Editing a Minibinder Against a BadM/Rrf2 Family Regulator

The target is a transcriptional regulator of the BadM/Rrf2 family from Allisonella, or possibly one domain of it.

Target sequence: MLITRETDYAIRLIRALFEAKSNRLTIKEICDSQCIPQNFVYKIAKKLSRKDIIAIKRGVSGGCVLIKDPHDFSLYDVMAAIDAVRPVSACTVPGFSCPYREKNCNFCNVHNHLEVMESHLQDTLSNFSIYDLLVTPAKQ

The starting binder is a helical miniprotein of 66 residues: GPEFDDDEFFARLKNAIQKSDSPEEAEKKFKEFEKEYGDSVKSFLGDDDDNYDLLYWMYRDFKAEQ

Co-folded model of the target and the binder:
Amino acid sequence: MLITRETDYAIRLIRALFEAKSNRLTIKEICDSQCIPQNFVYKIAKKLSRKDIIAIKRGVSGGCVLIKDPHDFSLYDVMAAIDAVRPVSACTVPGFSCPYREKNCNFCNVHNHLEVMESHLQDTLSNFSIYDLLVTPAKQ
Amino acid sequence: GPEFDDDEFFARLKNAIQKSDSPEEAEKKFKEFEKEYGDSVKSFLGDDDDNYDLLYWMYRDFKAEQ
């Protein structure tokens, strides 16, 4: 699945914080409002925090807040932050040692096409800003 | 290796934190947990040591369920 459950939950987490503006939300408030299972939310929140997309603050007046401007990052950036980006093929993974390519002067027409396809997918995912994803109506 | 199921890891972590009587005790139990399940912790939370703010909320949330 290109858009995993983890990616969907990450988008929901960001949506809750976007709708809260500068108000802080507890992780429980986020889970309850967005229907995110508890066993996913802490892992996702940690990964988003490591990439400075959200901030988490301990204490009774703490919580989570969105700190990255939704215009400035994309669906691809969210997927990368939670380790959800997957290669199109084993042969498009950097450092993959392909016996066929080694035997054929480092050439494979299928590999070359798969790299182009992977680039187009990454460009597509990178063109969806989080603002567009959350706010801009989809065209018919 | 890292064959540990995320759902099983979460259940074990939640149980350990729920037995704590303070956020400080929860942090101590988490550090013991890291020694035993280091690869699984890195898979779940990453490889840095800056987890205290998140552990505070885990503690608050898990204790409130009891």

The site on the target comprises a helix bearing Gln38, Asn39, Tyr42, Lys43, Lys46, Lys47 and Arg50, a strand and loop running from Ile56 to Gly63, and the nearby Thr26 to Lys28. All structures and outcomes here are computational predictions, and none has been measured. Each variant is made from the best design so far, called the template, and compared with it. Edits always name binder residues.

The first variant is Phe44Met, in helix 3, where the phenylalanine rests against the target's Lys43. It is predicted to bind far more loosely than the template. No reliable complex emerges, so the reason is uncertain, but flexible methionine may support the lysine's hydrocarbon stem less well than a flat ring.

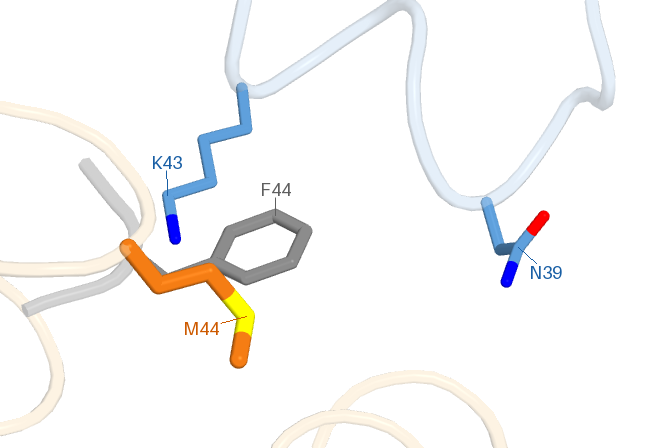
Phe44Met overlaid on the earlier pose near target Asn39 and Lys43, with the old side chain gray, the new one orange and target residues blue. These views use one predicted model apiece and draw its polar contacts as dashes; the discussion ignores those that don't recur across predictions.

Asn51Tyr and Phe62Trp come together. The loop residue Asn51 hydrogen bonds to the target's Lys46, and Phe62 in helix 4 lies against its Gln38 and Tyr42. The calculation places this variant far below the template. Its position on the target is unresolved. Both replacements add bulk, and either could disturb the fit.

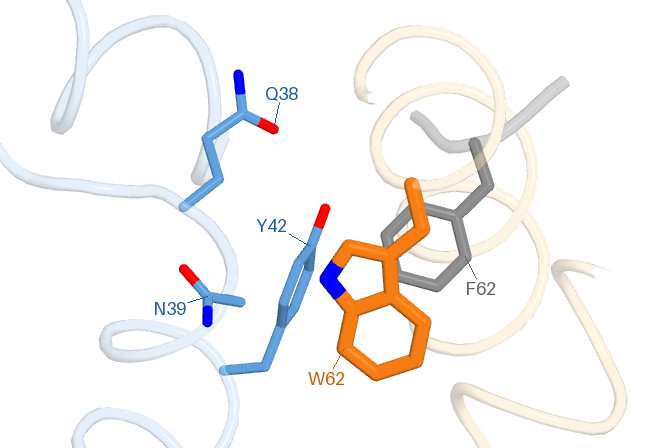
Phe62Trp with target Gln38, Asn39 and Tyr42.

Asp6Ser changes a helix 1 residue that forms a salt bridge with the target's Lys43. This variant is modelled as a much weaker binder, with no dependable binding geometry. Serine is short and neutral, so the lost charge pair is a plausible cause.

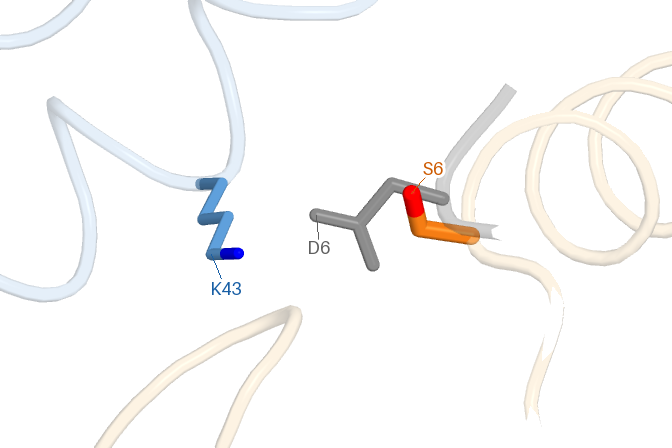
Asp6Ser overlaid on the earlier pose beside target Lys43.

The next variant combines Ala16Phe and Asp48Thr. Ala16 in helix 1 has no steady target contact, while the loop residue Asp48 forms salt bridges with the target's Lys46 and Arg50. Predicted affinity is higher, and both edits enter the template. Neither new residue touches the target consistently. The binder's Asp47 gains a backbone hydrogen bond to target Lys46, and its Tyr52 loses close contact with target Arg58. These contacts do not readily explain the gain or assign it to either edit.

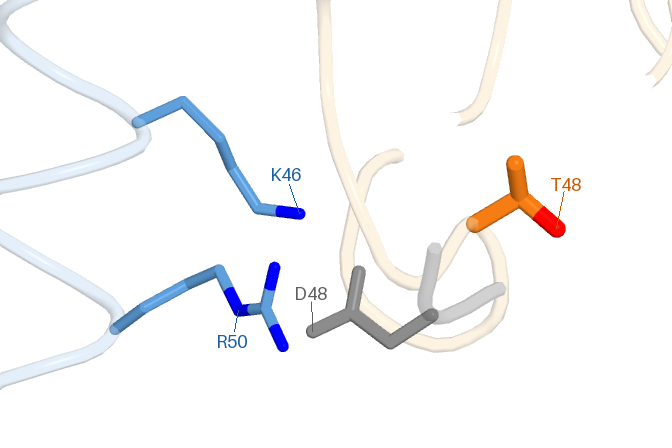
Asp48Thr with target Lys46 and Arg50.

Phe44Leu is paired with Gly46Ala, changing the ring beside the target's Lys43 and a loop glycine that grazes its Arg50. Binding is expected to be far looser, and the model settles on no clear arrangement. Leucine gives up the aromatic face and alanine restricts the backbone shapes open to the loop, so either could be responsible.

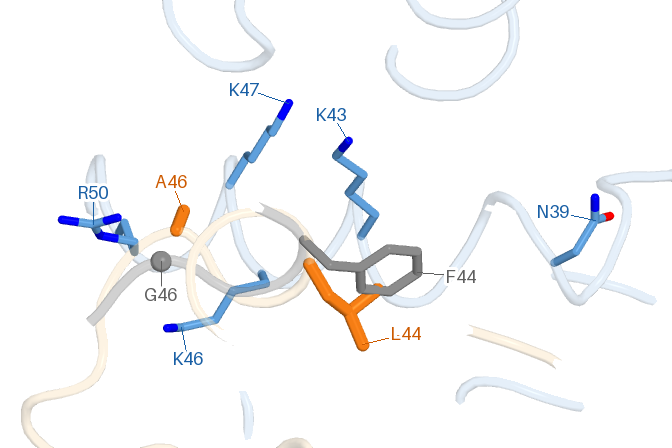
Phe44Leu and Gly46Ala overlaid on the earlier pose near target Asn39, Lys43, Lys46, Lys47 and Arg50.

Glu27His and Phe62Leu alter a helix 2 acid at the fringe of the target's Arg58 and the ring against its Gln38 and Tyr42. The prediction puts the pair well below the template. No trustworthy complex results. Losing a negative charge near an arginine could matter, as could shrinking the ring to a branched chain.

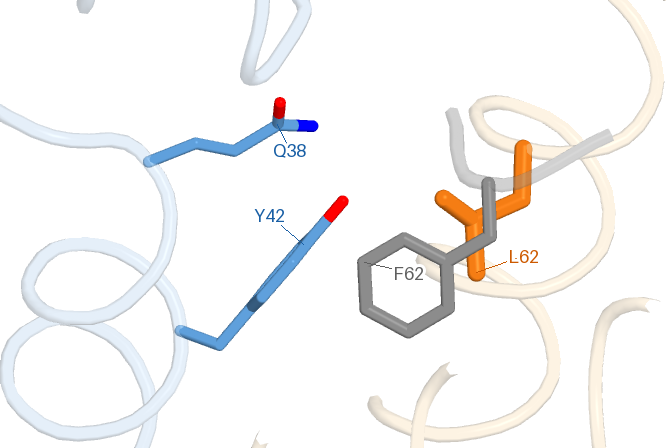
Phe62Leu with target Gln38 and Tyr42.

Asp6Arg reverses the charge of the residue that touches and pairs with the target's Lys43. The variant is predicted to be a weaker binder. Arg6 lies against target Asn39 and Phe40 and hydrogen bonds to the Asn39 backbone, but brings positive charge close to Lys43. Other contacts shift: the binder's Phe44 moves from target Lys43 to Asn39, and its Lys14 and Phe62 lose target Gln38. The new contacts apparently cannot offset an attraction turned into repulsion.

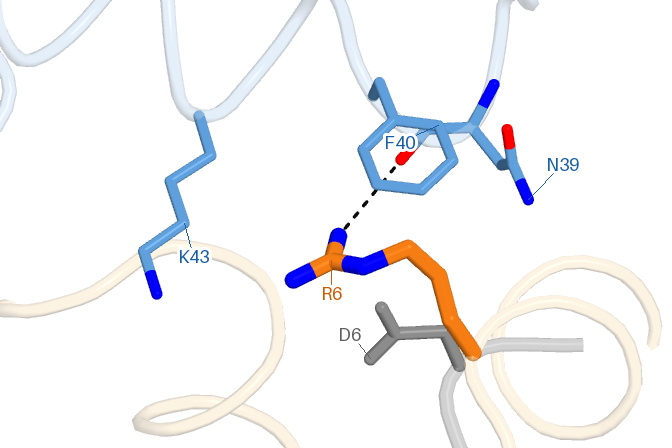
Asp6Arg near target Asn39, Phe40 and Lys43, with the old binder overlaid on the new pose.

Asp6Trp with Phe44Leu changes two binder neighbors of the target's Lys43 at once. Computed affinity is lower than the template's. Trp6 touches target Asn39 and Lys43 and hydrogen bonds to the Asn39 backbone, Leu44 still reaches Lys43, and the binder's Asp47 loses its backbone bond to target Lys46. Although this variant does not isolate it, the missing salt bridge is common to all three replacements of Asp6.

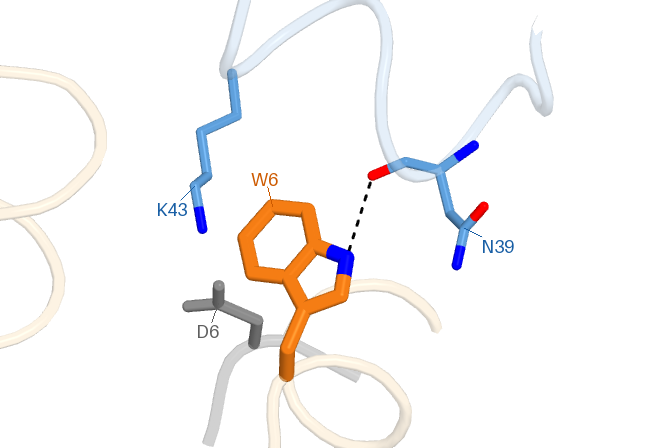
Asp6Trp with target Asn39 and Lys43.

Glu25Asp and Tyr52Asp follow. Glu25 in helix 2 makes no lasting target contact, and Tyr52 in helix 4 only brushes the target's Arg58. The variant is predicted to bind more tightly, and both edits are carried forward. Asp25 remains out of contact, Asp52 is still marginal, and the binder's Asp47 loses its backbone bond to target Lys46. Extra negative charge may suit this basic site, but no new contact accounts for the result.

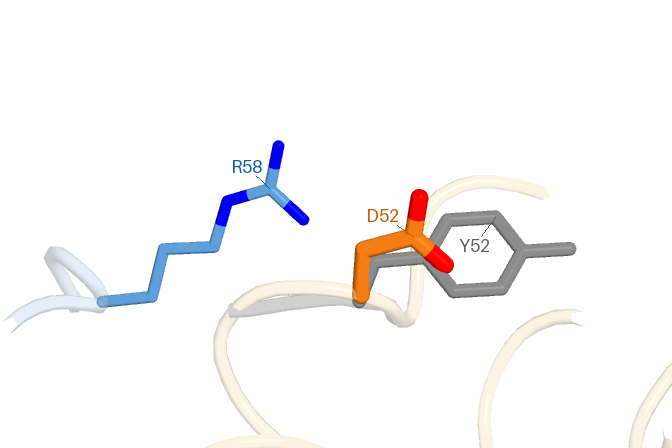
Tyr52Asp with target Arg58.

Glu65Gln changes a helix 4 residue that hydrogen bonds to the target's Gln38. Modelling places it above the template, and the edit is kept. Gln65 preserves the bond, while the binder's Lys14 loses its own to the same glutamine. An amide can both donate and accept hydrogen bonds, which may suit a neutral partner better than a carboxylate does.

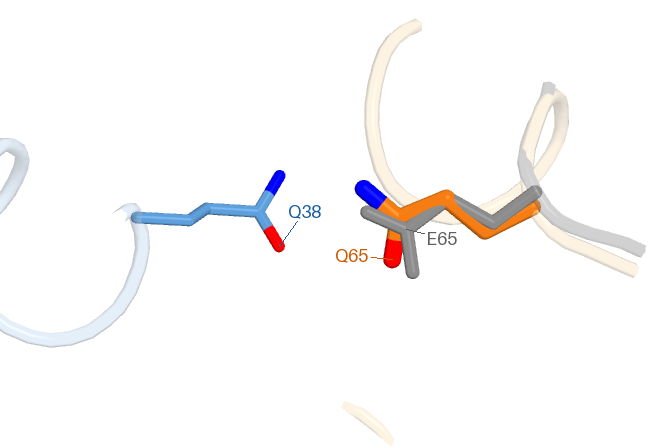
Glu65Gln with target Gln38.

Leu54Tyr replaces a helix 4 residue nestled against the target's Tyr42 and Lys46. This variant is expected to be a far weaker binder, and it cannot be placed with confidence. A space that accommodates leucine is probably too tight for a longer, rigid ring with a polar tip.

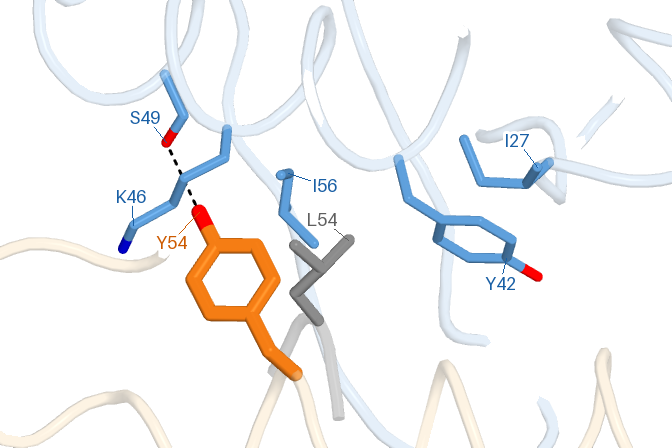
Leu54Tyr with target Ile27, Tyr42, Lys46, Ser49 and Ile56.

Asp61Leu, also in helix 4, alters a residue that both touches and hydrogen bonds to the target's Tyr42. Predicted affinity is much lower, with no convincing bound structure. Leucine branches like aspartate but its side chain cannot hydrogen bond, which suggests that a polar partner matters here.

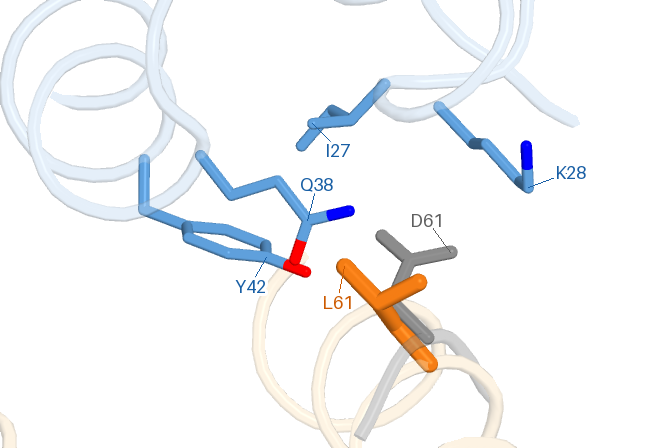
Asp61Leu with target Ile27, Lys28, Gln38 and Tyr42.

Pro23Lys and Glu24Arg both lie in helix 2. In the current template, Pro23 skims the target's Arg58 and Glu24 forms a salt bridge with it. Binding is modelled as far looser. Neither new residue holds a contact with the target. Two positive side chains replacing a proline and an acid probably repel the arginine, though removing proline could also alter the helix.

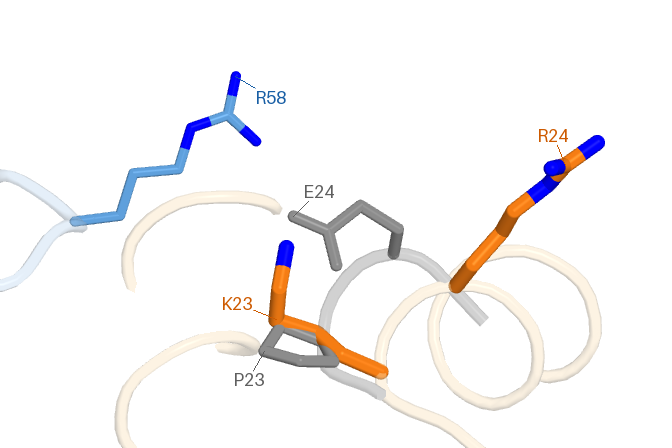
Pro23Lys and Glu24Arg with target Arg58.

Thr48Asp restores the original loop residue, replacing a threonine that by now hydrogen bonds to the target's Lys46. The calculation ranks it above the template, which it replaces. Asp48 forms salt bridges with target Lys46 and Arg50 and also lies against Arg50, so one carboxylate serves two positive groups. This hints that the earlier gain came from Ala16Phe, although intervening edits prevent a clean comparison.

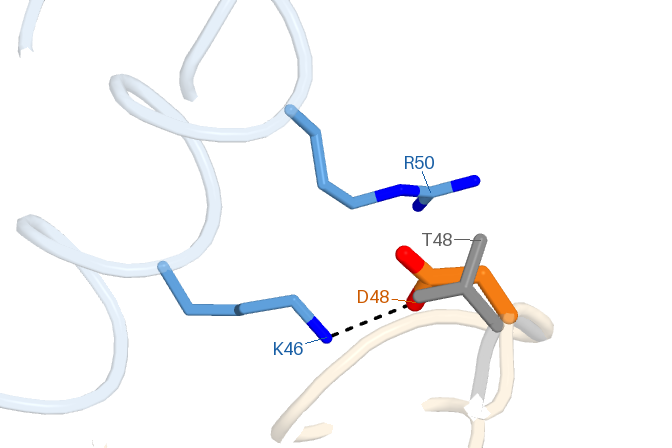
Thr48Asp with target Lys46 and Arg50.

Phe44Leu and Phe62Trp are next combined, changing the rings that meet the target's Lys43 and its Gln38 and Tyr42, respectively. The variant is predicted to be a much weaker binder, and its docking is uncertain. Neither edit has been tested alone, but every variant that changes either phenylalanine has lost ground, consistent with a preference for that ring's shape.

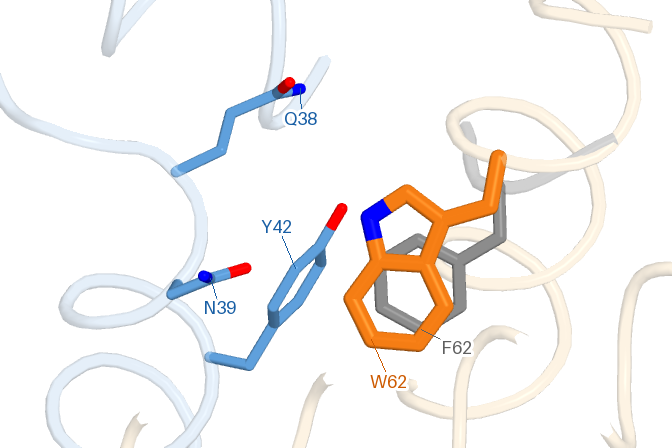
Phe62Trp with target Gln38, Asn39 and Tyr42.

Met58Phe changes another helix 4 residue in contact with the target's Tyr42. Computed affinity is far lower, and no credible complex is found. Methionine can bend around a neighboring ring, whereas rigid phenylalanine may crowd it.

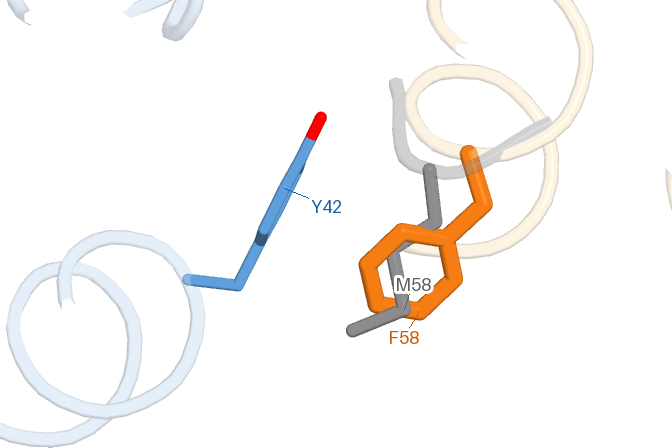
Met58Phe with target Tyr42.

Phe10Lys replaces a helix 1 ring that spans the target's Gln38, Asn39 and Tyr42. The variant is expected to bind much more loosely, and its orientation is undetermined. Lysine probably costs a broad nonpolar contact while bringing positive charge to an already basic surface.

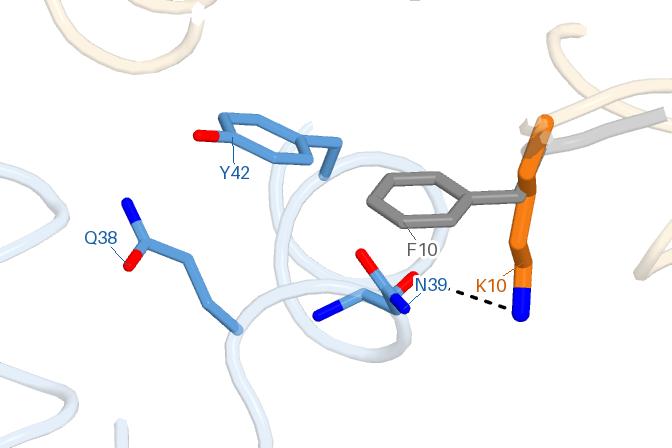
Phe10Lys with target Gln38, Asn39 and Tyr42.

Lys14Ile, one helical turn along, changes a residue that now only grazes the target's Gln38. The prediction places it far below the template. Ile14 contacts target Asn39, and the binder's Phe10 loses Gln38 and Asn39. The binder's Asp7 trades its bond to Asn39 for a salt bridge with target Lys43, close to the like-charged target Glu6, while the binder's Asp6 gains one with target Lys47. Helix 1 appears to slip out of register, showing how a peripheral edit can disturb central contacts.

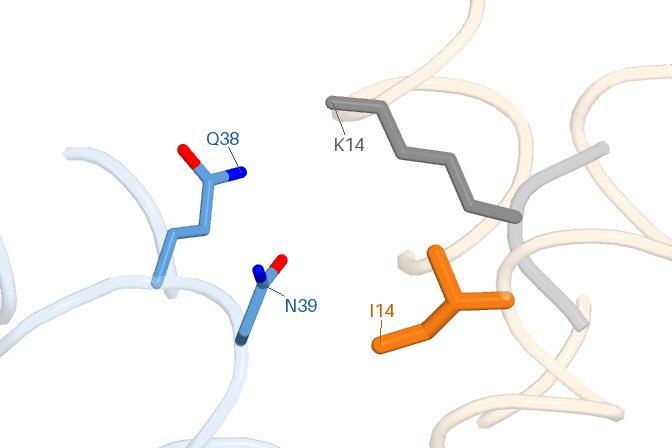
Lys14Ile with target Gln38 and Asn39.

Ser43Glu changes a helix 3 residue in slight contact with the target's Lys43 and Lys47. Its predicted binding is about the same, and the template is retained. Glu43 forms a salt bridge with target Lys43, but that lysine already pairs with the binder's Asp6, and a second acid may add little.

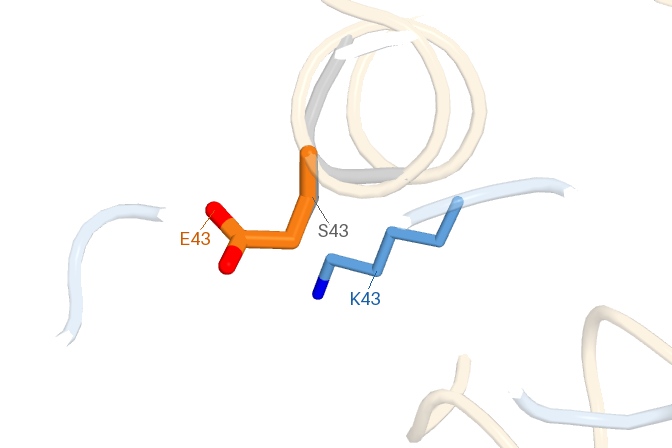
Ser43Glu with target Lys43.

The best design overall carries Ala16Phe, Glu25Asp, Tyr52Asp and Glu65Gln, with position 48 back at aspartate. It ranks far above the starting binder in predicted binding, and its interface is modelled with confidence.

Final sequence: GPEFDDDEFFARLKNFIQKSDSPEDAEKKFKEFEKEYGDSVKSFLGDDDDNDDLLYWMYRDFKAQQ

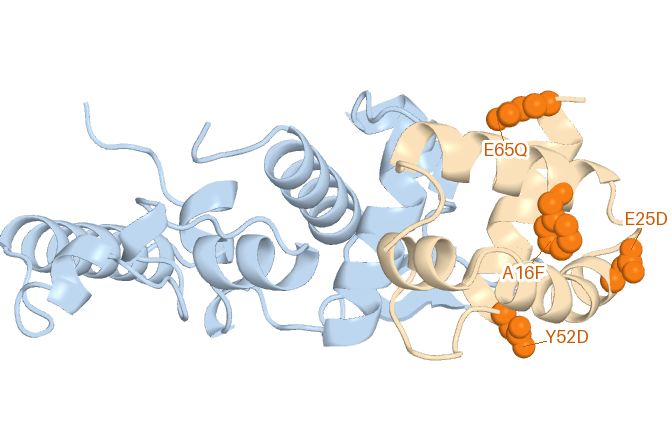
The final complex, with the target pale blue, the binder pale orange and side chains that differ from the start as orange spheres.

The predictions favor a binder that meets this target's positive charges with acids: Asp6 for target Lys43, Asp48 for Lys46 and Arg50, and Asp47 for Arg50. An acidic helix 2 also appears to suit target Arg58, which pairs with the binder's Glu27 in the final model. Around the target's Tyr42, they favor closely fitted nonpolar residues, namely Phe10, Leu54, Met58 and probably Phe62, with Asp61 supplying a hydrogen bond. Phenylalanine is preferred at binder position 44, beside target Lys43, and neutral glutamine at 65, beside target Gln38. The binder's Asp53, Tyr56 and Trp57 hydrogen bond to the backbone of the target's strand and loop, though no variant tests them.

The predictions argue against positive charge facing the target's Lys43 or Arg58, larger rings crowding its Tyr42, and nonpolar replacements such as leucine for the binder's Asp61 or isoleucine for its Lys14. They favor keeping the central contacts intact and making refinements at the edges of the interface.